The target here is a homeobox domain-containing protein from the yeast Naumovozyma, possibly just one domain of it. Homeodomains are small helical folds best known for binding DNA. The binder is a 93-residue miniprotein. Every structure and every verdict below was computed; nothing was measured at the bench, so whether any of these designs really binds is unknown.

Target sequence: MLLQDSFNETSQDILNSSLSLFKKSLLLKQVYENYLYYRSRSPISKENKLLLENIFQKKPWLNTKEREFVAKSCGMSALQVRVWFINKRMRTKIK

Starting binder sequence: MNKILKEIEKALESPITKEQAIILILIILHLLITSKKDYNTKEASRLISRILKKAGVDVKLVKEIAKEILKNLKGGEIKIEGDDFKIEIKVKD

In silico complex, binder last:
């Protein structure tokens, strides 16, 4: 696809809204900038690290569905989340 | 060169819908009209022309969009010609 599916849905909603063309153009530019920013970021940003650490404190072991959910929330792959939790458990000496 | 224009150019390597074309044109026009930096208007014009040809969007729509955006910036004028768009923005007091 030309652009990420979530960007496509949001941009189409903005285009089809009753907003003025100026507001549409402003919001579309902002959404596209956010899309490009998050696409280019490291999967483990400072904000995502804090989120992962908060989740880890509550549940150090994730099942497959939980791992996929967390991965989507952080813009990471499920494998990256699995590796992060493995490494975190090792650092905190949880078996 | 603006990173947003480069990314839009890469996106045009794949098929796009008319809606996606209009969305990209809105983004480009907003950047040109509101930017404090002097974008390369020649490159932006070529990109808009490429989008119009790829998706079959009427150039009159681009002029109407530019007009509406300019209403919020104390006036201005955009000229669009042939396959090489020449975009000229003038800000009035």
């Amino acid at each position: 696809m030309l652009l990420q599916d979530s960007f496509n849905e949001t941009s189409q909603d903005i285009l089809n809204s009753s907003l003025s063309l100026f507001k549409k153009s402003l919001l579309l530019k902002q959404v596209y900038e956010n899309y490009l920013y998050y696409r280019s970021r490291s999967p483990i940003s400072k904000e995502n690290k804090l989120l992962l650490e908060n989740i880890f404190q509550k549940k150090p072991w994730l099942n497959t569905k939980e791992r996929e959910f967390v991965a989507k929330s952080c813009g990471m792959s499920a494998l990256q989340v699995r590796v992060w939790f493995i490494n975190k458990r090792m650092r905190t000496k949880i078996k | 060169m603006n990173k947003i224009l480069k990314e839009i150019e890469k996106a045009l390597e794949s098929p796009i819908t008319k809606e996606q074309a209009i969305i990209l044109i809105l983004i480009i026009l907003h950047l040109l009209i509101t930017s404090k930096k002097d974008y390369n208007t020649k490159e932006a014009s070529r990109l808009i022309s490429r989008i119009l040809k790829k998706a079959g969007v009427d150039v009159k729509l681009v002029k109407e969009i530019a007009k509406e955006i300019l209403k919020n910036l104390k006036g201005g004028e955009i000229k669009i010609e042939g396959d090489d768009f020449k975009i000229e923005i003038k800000v009035k007091d």

The site is a helical surface on the target running from F7 to R39. Its greasy part includes F7, L15, L21, F22, L28 and L36, with Y32 adding an aromatic ring. Around these sit polar and charged residues: N8, S11, Q12, S25, K24, K29, E33 and R39. The starting binder covered this surface mostly with its second helix, where I23, L26, I27 and H30 lay against the target. I4, E7 and I8 on the first helix reached Y32, E33, L36 and R39, while E68 and I69 on the fourth helix met L21 and F22.

The first change was E19K, on the binder's second helix, where E19 rested against the target's L15. It seems that E19K, placed in the starting design, was predicted to be inconsequential for binding. K19 still lay against L15, and the neighboring I22 now touched it too. Both side chains have a long aliphatic stretch, which may be why the charge swap mattered so little. The starting design remained the working design.

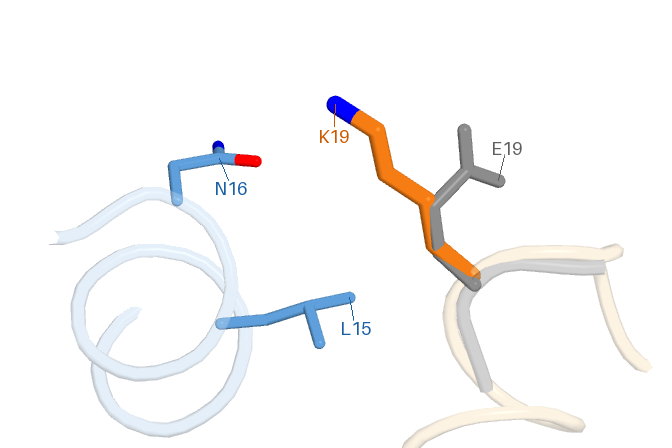
E19K beside the target's L15 and N16, with the old side chain in gray, the new one in orange and the target in blue. These views use one predicted model apiece and draw its polar contacts as dashes; some don't hold up in repeat predictions, and the text doesn't count them.

Next came L12I + E19Y + I27A. L12 had no steady contact with the target, E19 touched L15, and I27 packed against L28, K29 and Y32. Checked in silico, the trio looked like a severe binder downgrade. The prediction no longer settled on one way for the binder to dock. Trimming I27 to alanine removes greasy bulk and may have contributed, but the three changes were not separated. The working design stood.

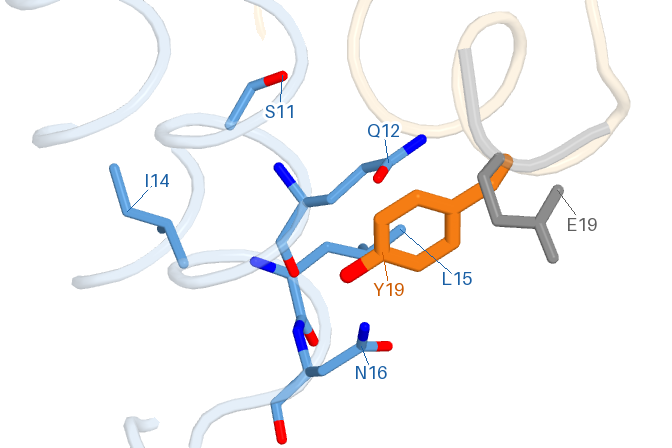
E19Y laid onto the earlier design's pose, near the target's S11, Q12, I14, L15 and N16.

L31E replaced a second-helix leucine that lay against the target's K29. The L31E variant showed better predicted binding. E31 kept touching K29 and added a salt bridge to it, and the binder's T34 gained a hydrogen bond to the same lysine. Pairing a negative charge with K29 probably outweighed having the target's E33, a like charge, close by. L31E was carried forward.

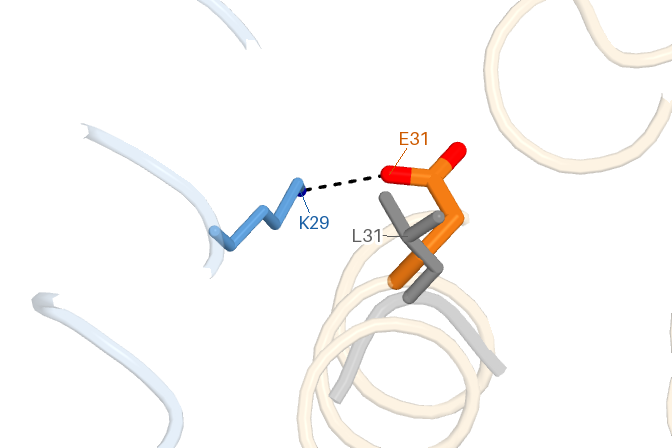
L31E facing the target's K29.

I23A changed a residue in the middle of the second helix, where I23 sat against S11, L15 and L28. The change was predicted to leave the binder far weaker, and the model lost any reliable docking arrangement. Alanine is much smaller, so the likely cost was lost hydrophobic packing. I23 stayed.

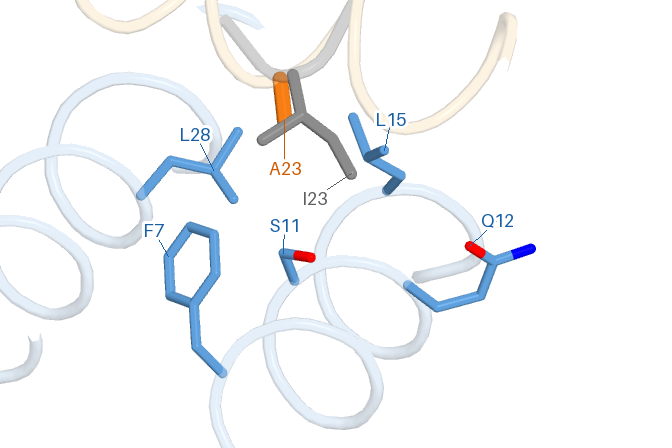
I23A at the target's F7, S11, Q12, L15 and L28.

E7R reversed a charge on the first helix. E7 touched Y32 and L36 and formed a salt bridge with the target's R39. In terms of binding the target, E7R presumably made the binder far inferior to the working design. No dependable interface was predicted. Arginine facing R39 would replace attraction with repulsion, a plausible cause. E7 was kept.

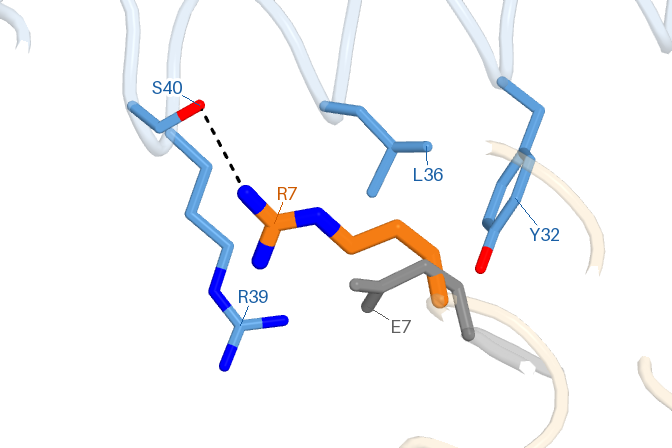
E7R near the target's Y32, L36, R39 and S40.

E68L fell on the fourth helix, where E68 lay against the target's L21. Predicted affinity for the target worsened greatly, and the binder's placement became uncertain. A leucine might have been expected to suit L21, so the known contacts do not explain the result. The working design was unchanged.

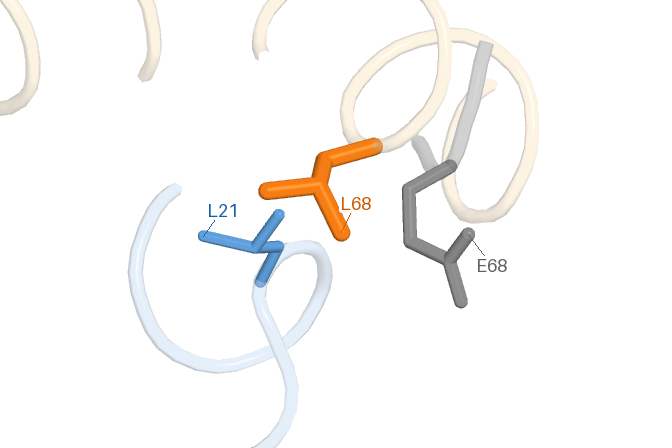
E68L laid onto the earlier design's pose, beside the target's L21.

I23Y + L26W + E31R altered three second-helix positions together. I23 touched S11, L15 and L28; L26 touched S25 and L28; E31 held its salt bridge with K29. It seems that this combination was strongly unfavorable to predicted binding. The docked arrangement fell apart in the model. E31R would set two positive charges against each other, but its share of the damage cannot be told from that of the two larger aromatic residues. None of the three was kept.

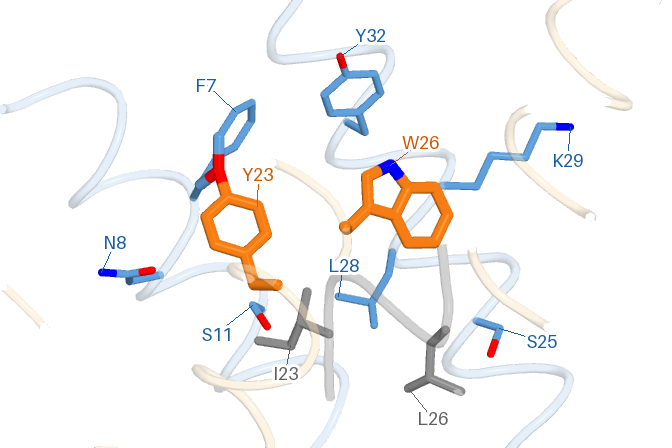
I23Y and L26W among the target's F7, N8, S11, S25, L28, K29 and Y32.

L26F + E31G + E68S again touched three contact positions: L26 against S25 and L28, E31 paired with K29, and E68 against L21. Checked in silico, it looked like a large binder downgrade, although this time the binder still had a modelled interface. F26 reached L21 and K24 as well as S25 and L28, and S68 still met L21, but G31 touched nothing. Q20's hydrogen bond to N8, H30's packing on F22 and T34's hydrogen bond to K29 also disappeared. Glycine has no side chain to pair with K29, which may be part of the loss. The working design carried on without these changes.

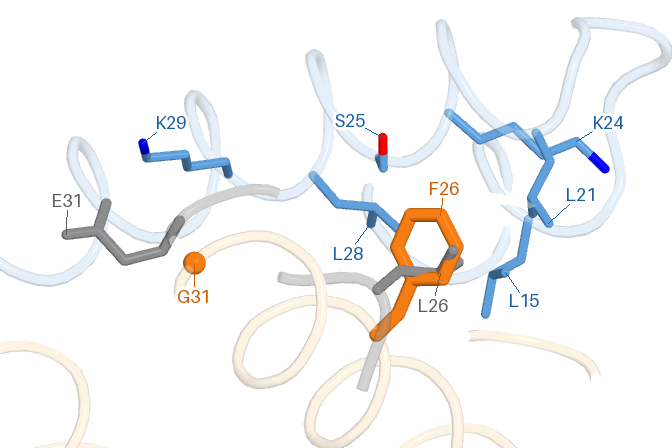
L26F and E31G near the target's L15, L21, K24, S25, L28 and K29.

E7D kept the negative charge at position 7 but shortened the side chain. E7 touched Y32 and L36 and paired with R39. The E7D variant showed poorer predicted binding, by a plain margin rather than a collapse. D7 retained all of those contacts and even gained a hydrogen bond to Y32, so the contact list does not account for the drop. Glutamate stayed.

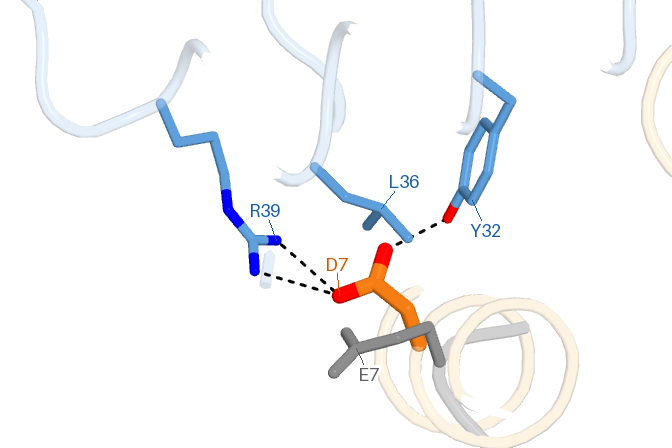
E7D with the target's Y32, L36 and R39.

P15F changed a loop residue with no steady contact with the target. The change was predicted to leave the binder equally good. F15 made no steady contact either, which fits the neutral result: a large aromatic ring has little to offer where it meets no partner. The working design kept its proline.

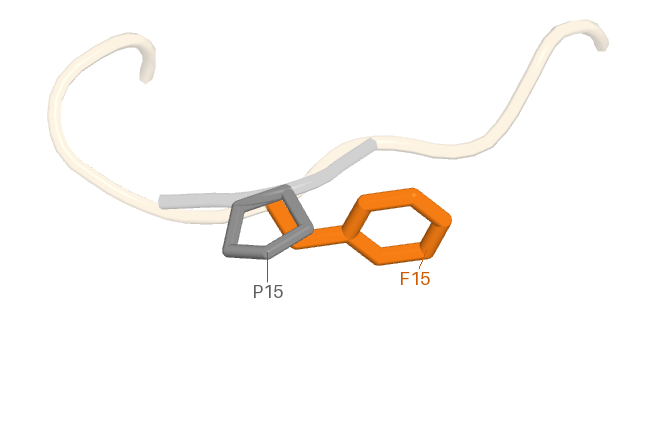
P15F in the binder's loop, with no target residue close enough to be drawn.

I23L + H30E + E31D returned to the second helix. I23 touched S11, L15 and L28; H30 lay against F22, S25, L26 and K29 and hydrogen-bonded to S25; E31 paired with K29. In terms of binding the target, the trio presumably made the binder far inferior to the working design. Its docking could no longer be predicted with any assurance. H30E puts a charge beside greasy F22 and L26, a possible problem, though this design alone cannot assign blame. All three changes were dropped.

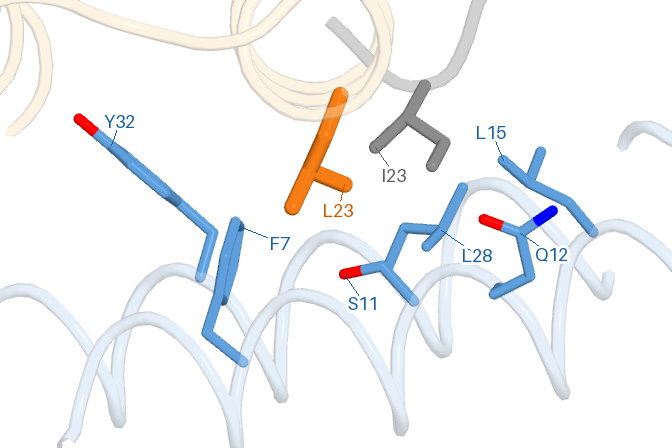
I23L near the target's F7, S11, Q12, L15, L28 and Y32.

I23L was then made alone, replacing the isoleucine that touched S11, L15 and L28. Predicted affinity worsened greatly, and again no trustworthy docked position emerged. Leucine is as greasy as isoleucine and similar in size, so hydrophobicity cannot be the reason; the different branching may matter. This single change was enough to cause a collapse in the model. I23 remained.

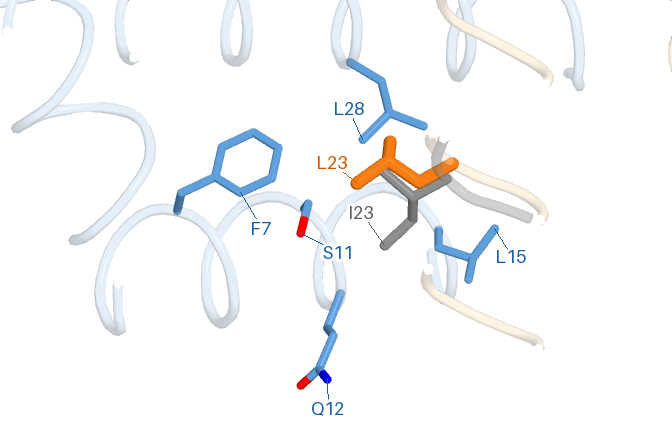
I23L laid onto the earlier design's pose, with the target's F7, S11, Q12, L15 and L28.

E7I swapped the first-helix glutamate, with its contacts to Y32 and L36 and its salt bridge to R39, for a greasy residue. It seems that E7I, placed in the working design, was strongly unfavorable to predicted binding. The model did not commit to an interface. Isoleucine has no charge to offer R39, which is the likely weakness. The glutamate was retained.

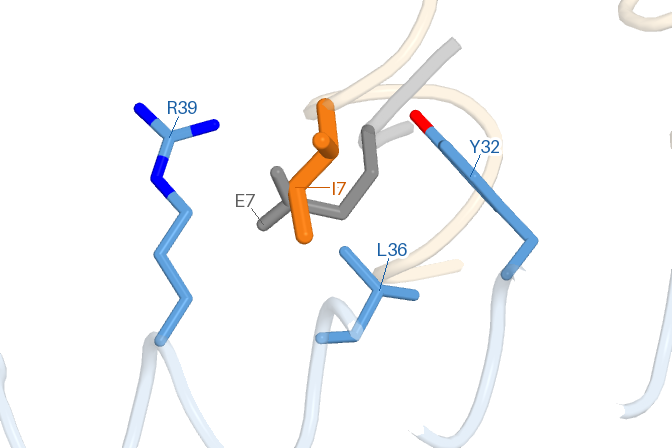
E7I facing the target's Y32, L36 and R39.

I69V trimmed a fourth-helix residue that packed against the target's F22. Checked in silico, it looked like a binder upgrade. V69 touched L21 and S25 instead, while the binder's I33 now met F22. E31 no longer packed along K29. The smaller side chain may have allowed a better fit, with F22 still covered by a neighbor. I69V joined the working design.

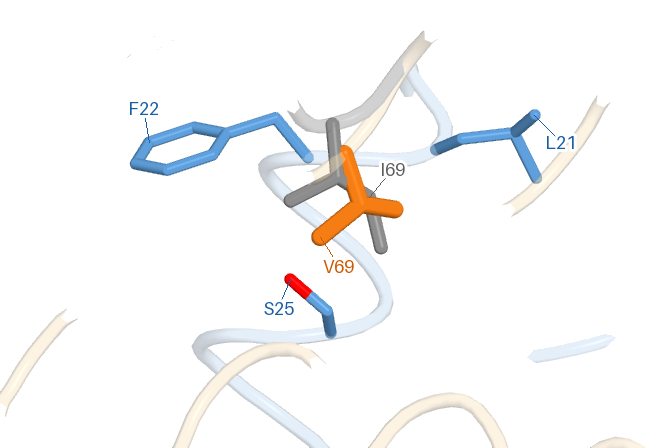
I69V beside the target's L21, F22 and S25.

E19K + L24Y + K60E combined the earlier lysine change with two others. E19 rested against L15, while L24 and K60 had no steady contact with the target. The variant showed better predicted binding. K19 still touched L15, Y24 now packed against the target's Y32, and E60 remained without a contact. The new pairing of aromatic rings is a reasonable candidate for the gain, but L24Y was never tested alone. All three changes were carried forward.

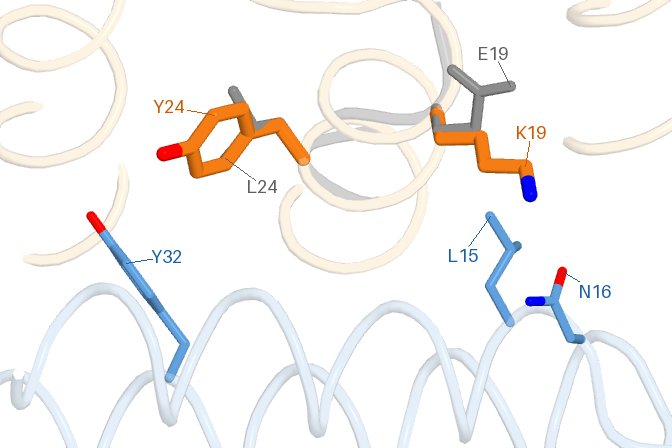
E19K and L24Y near the target's L15, N16 and Y32.

E7I was tried again in this updated background, where E7 still touched Y32 and L36 and paired with R39. The change was predicted to leave the binder weaker, though less drastically than before. I7 kept only L36, and the binder's I4 lost its contacts with K29 and E33. Losing the charge opposite R39 again looks like the likeliest cost. E7 stayed in place.

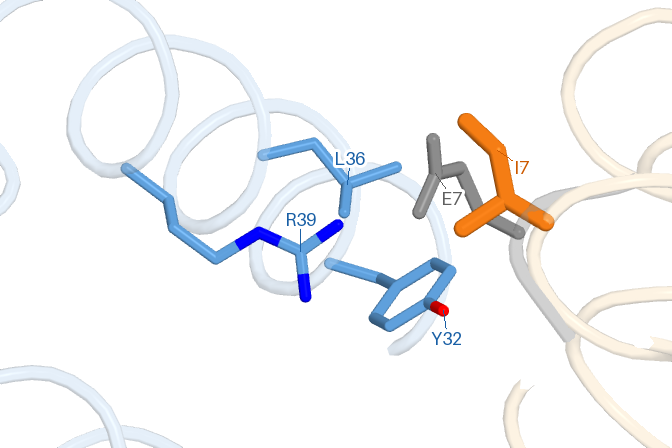
E7I in the updated design, near the target's Y32, L36 and R39.

I8V + Q20H + I22V combined three modest substitutions. I8 packed against Y32, Q20 sat at the edge of contact with N8, and I22 was similarly marginal at L15. In terms of binding the target, the set presumably made the binder inferior to the working design. V8 still met Y32, V22 remained marginal, and H20 both packed against N8 and hydrogen-bonded to it. The contacts, if anything, improved, so they leave the decline unexplained. None of the changes was kept.

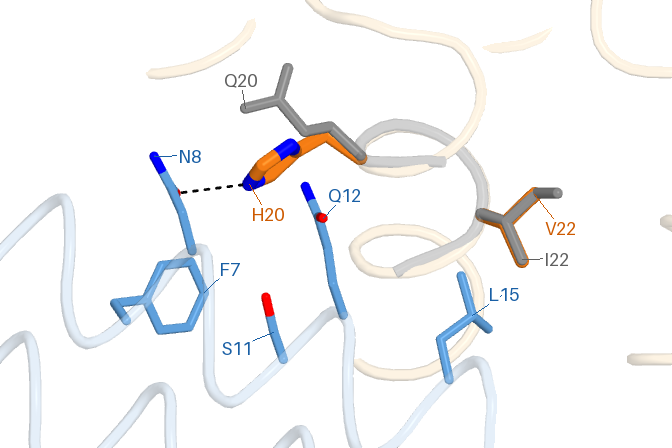
Q20H and I22V among the target's F7, N8, S11, Q12 and L15.

L26Q + I27M + H30W changed three neighbors on the second helix. L26 touched S25 and L28; I27 touched L28, K29 and Y32; H30 touched F22, S25, L26 and K29 and hydrogen-bonded to S25. Predicted affinity worsened greatly, with no consistent docking left. L26Q puts a polar group against greasy L28, which may have hurt, but the effects cannot be separated. The working design kept all three original residues.

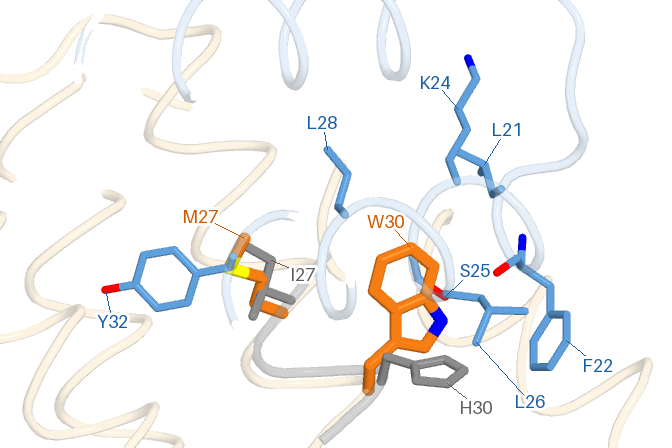
I27M and H30W laid onto the earlier design's pose, near the target's L21, F22, K24, S25, L26, L28 and Y32.

I65F enlarged a fourth-helix residue at the margin of the target's L21. It seems that I65F was inconsequential for predicted binding. F65 packed properly against L21, and the binder's L26 reached it too, yet this extra greasy contact brought no clear predicted benefit. The isoleucine stayed.

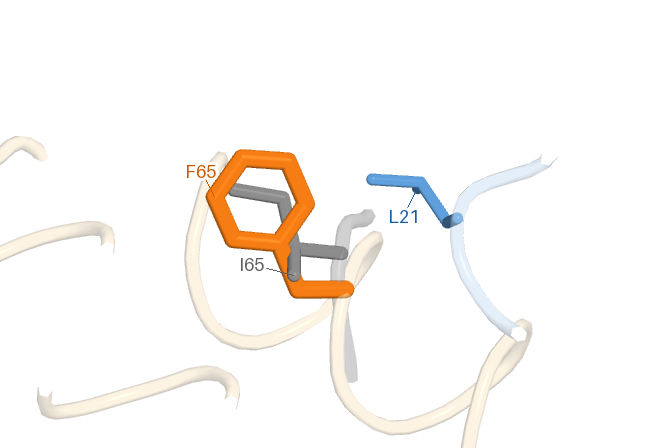
I65F beside the target's L21.

The best design overall was therefore the one carrying L31E, I69V, E19K, L24Y and K60E. It was predicted to be far better than the starting binder, with a confidently modelled interface.

Final binder sequence: MNKILKEIEKALESPITKKQAIIYILIILHELITSKKDYNTKEASRLISRILKKAGVDVELVKEIAKEVLKNLKGGEIKIEGDDFKIEIKVKD

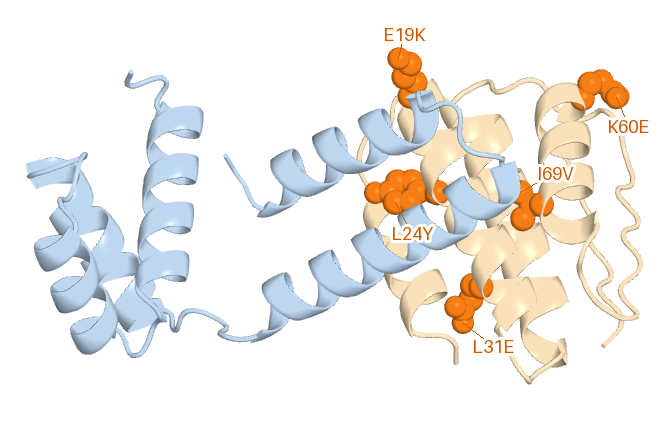
The whole final complex, with the target in pale blue, the binder in pale orange and the side chains that differ from the start as orange spheres.

What the predictions favor is a greasy second helix with well-placed charges around it. Position 23 is the clearest demand: it wants isoleucine against S11, Q12, L15 and L28, since alanine and even leucine alone were predicted to ruin the interface. L26, I27 and H30 cover the neighboring surface from F22 to Y32. Every change there came in a losing combination, so keeping them is prudent rather than proven necessary.

Charge matters at both ends of the site. Position 7 favors glutamate opposite R39: arginine and isoleucine both fared worse, and even aspartate, with its charge intact, fell short. Position 31 favors glutamate opposite K29 over the original leucine; arginine, glycine and aspartate appeared there only in losing groups.

On the fourth helix, valine at 69 was favored over isoleucine, and E68 is best not replaced with leucine, for reasons the contacts do not reveal. Position 19 tolerates glutamate or lysine against L15. Tyrosine at 24, meeting Y32, is promising but unproven alone. Above all, an added contact is not automatically a gain: F65 and H20 each made more of them, and neither design was predicted to bind better.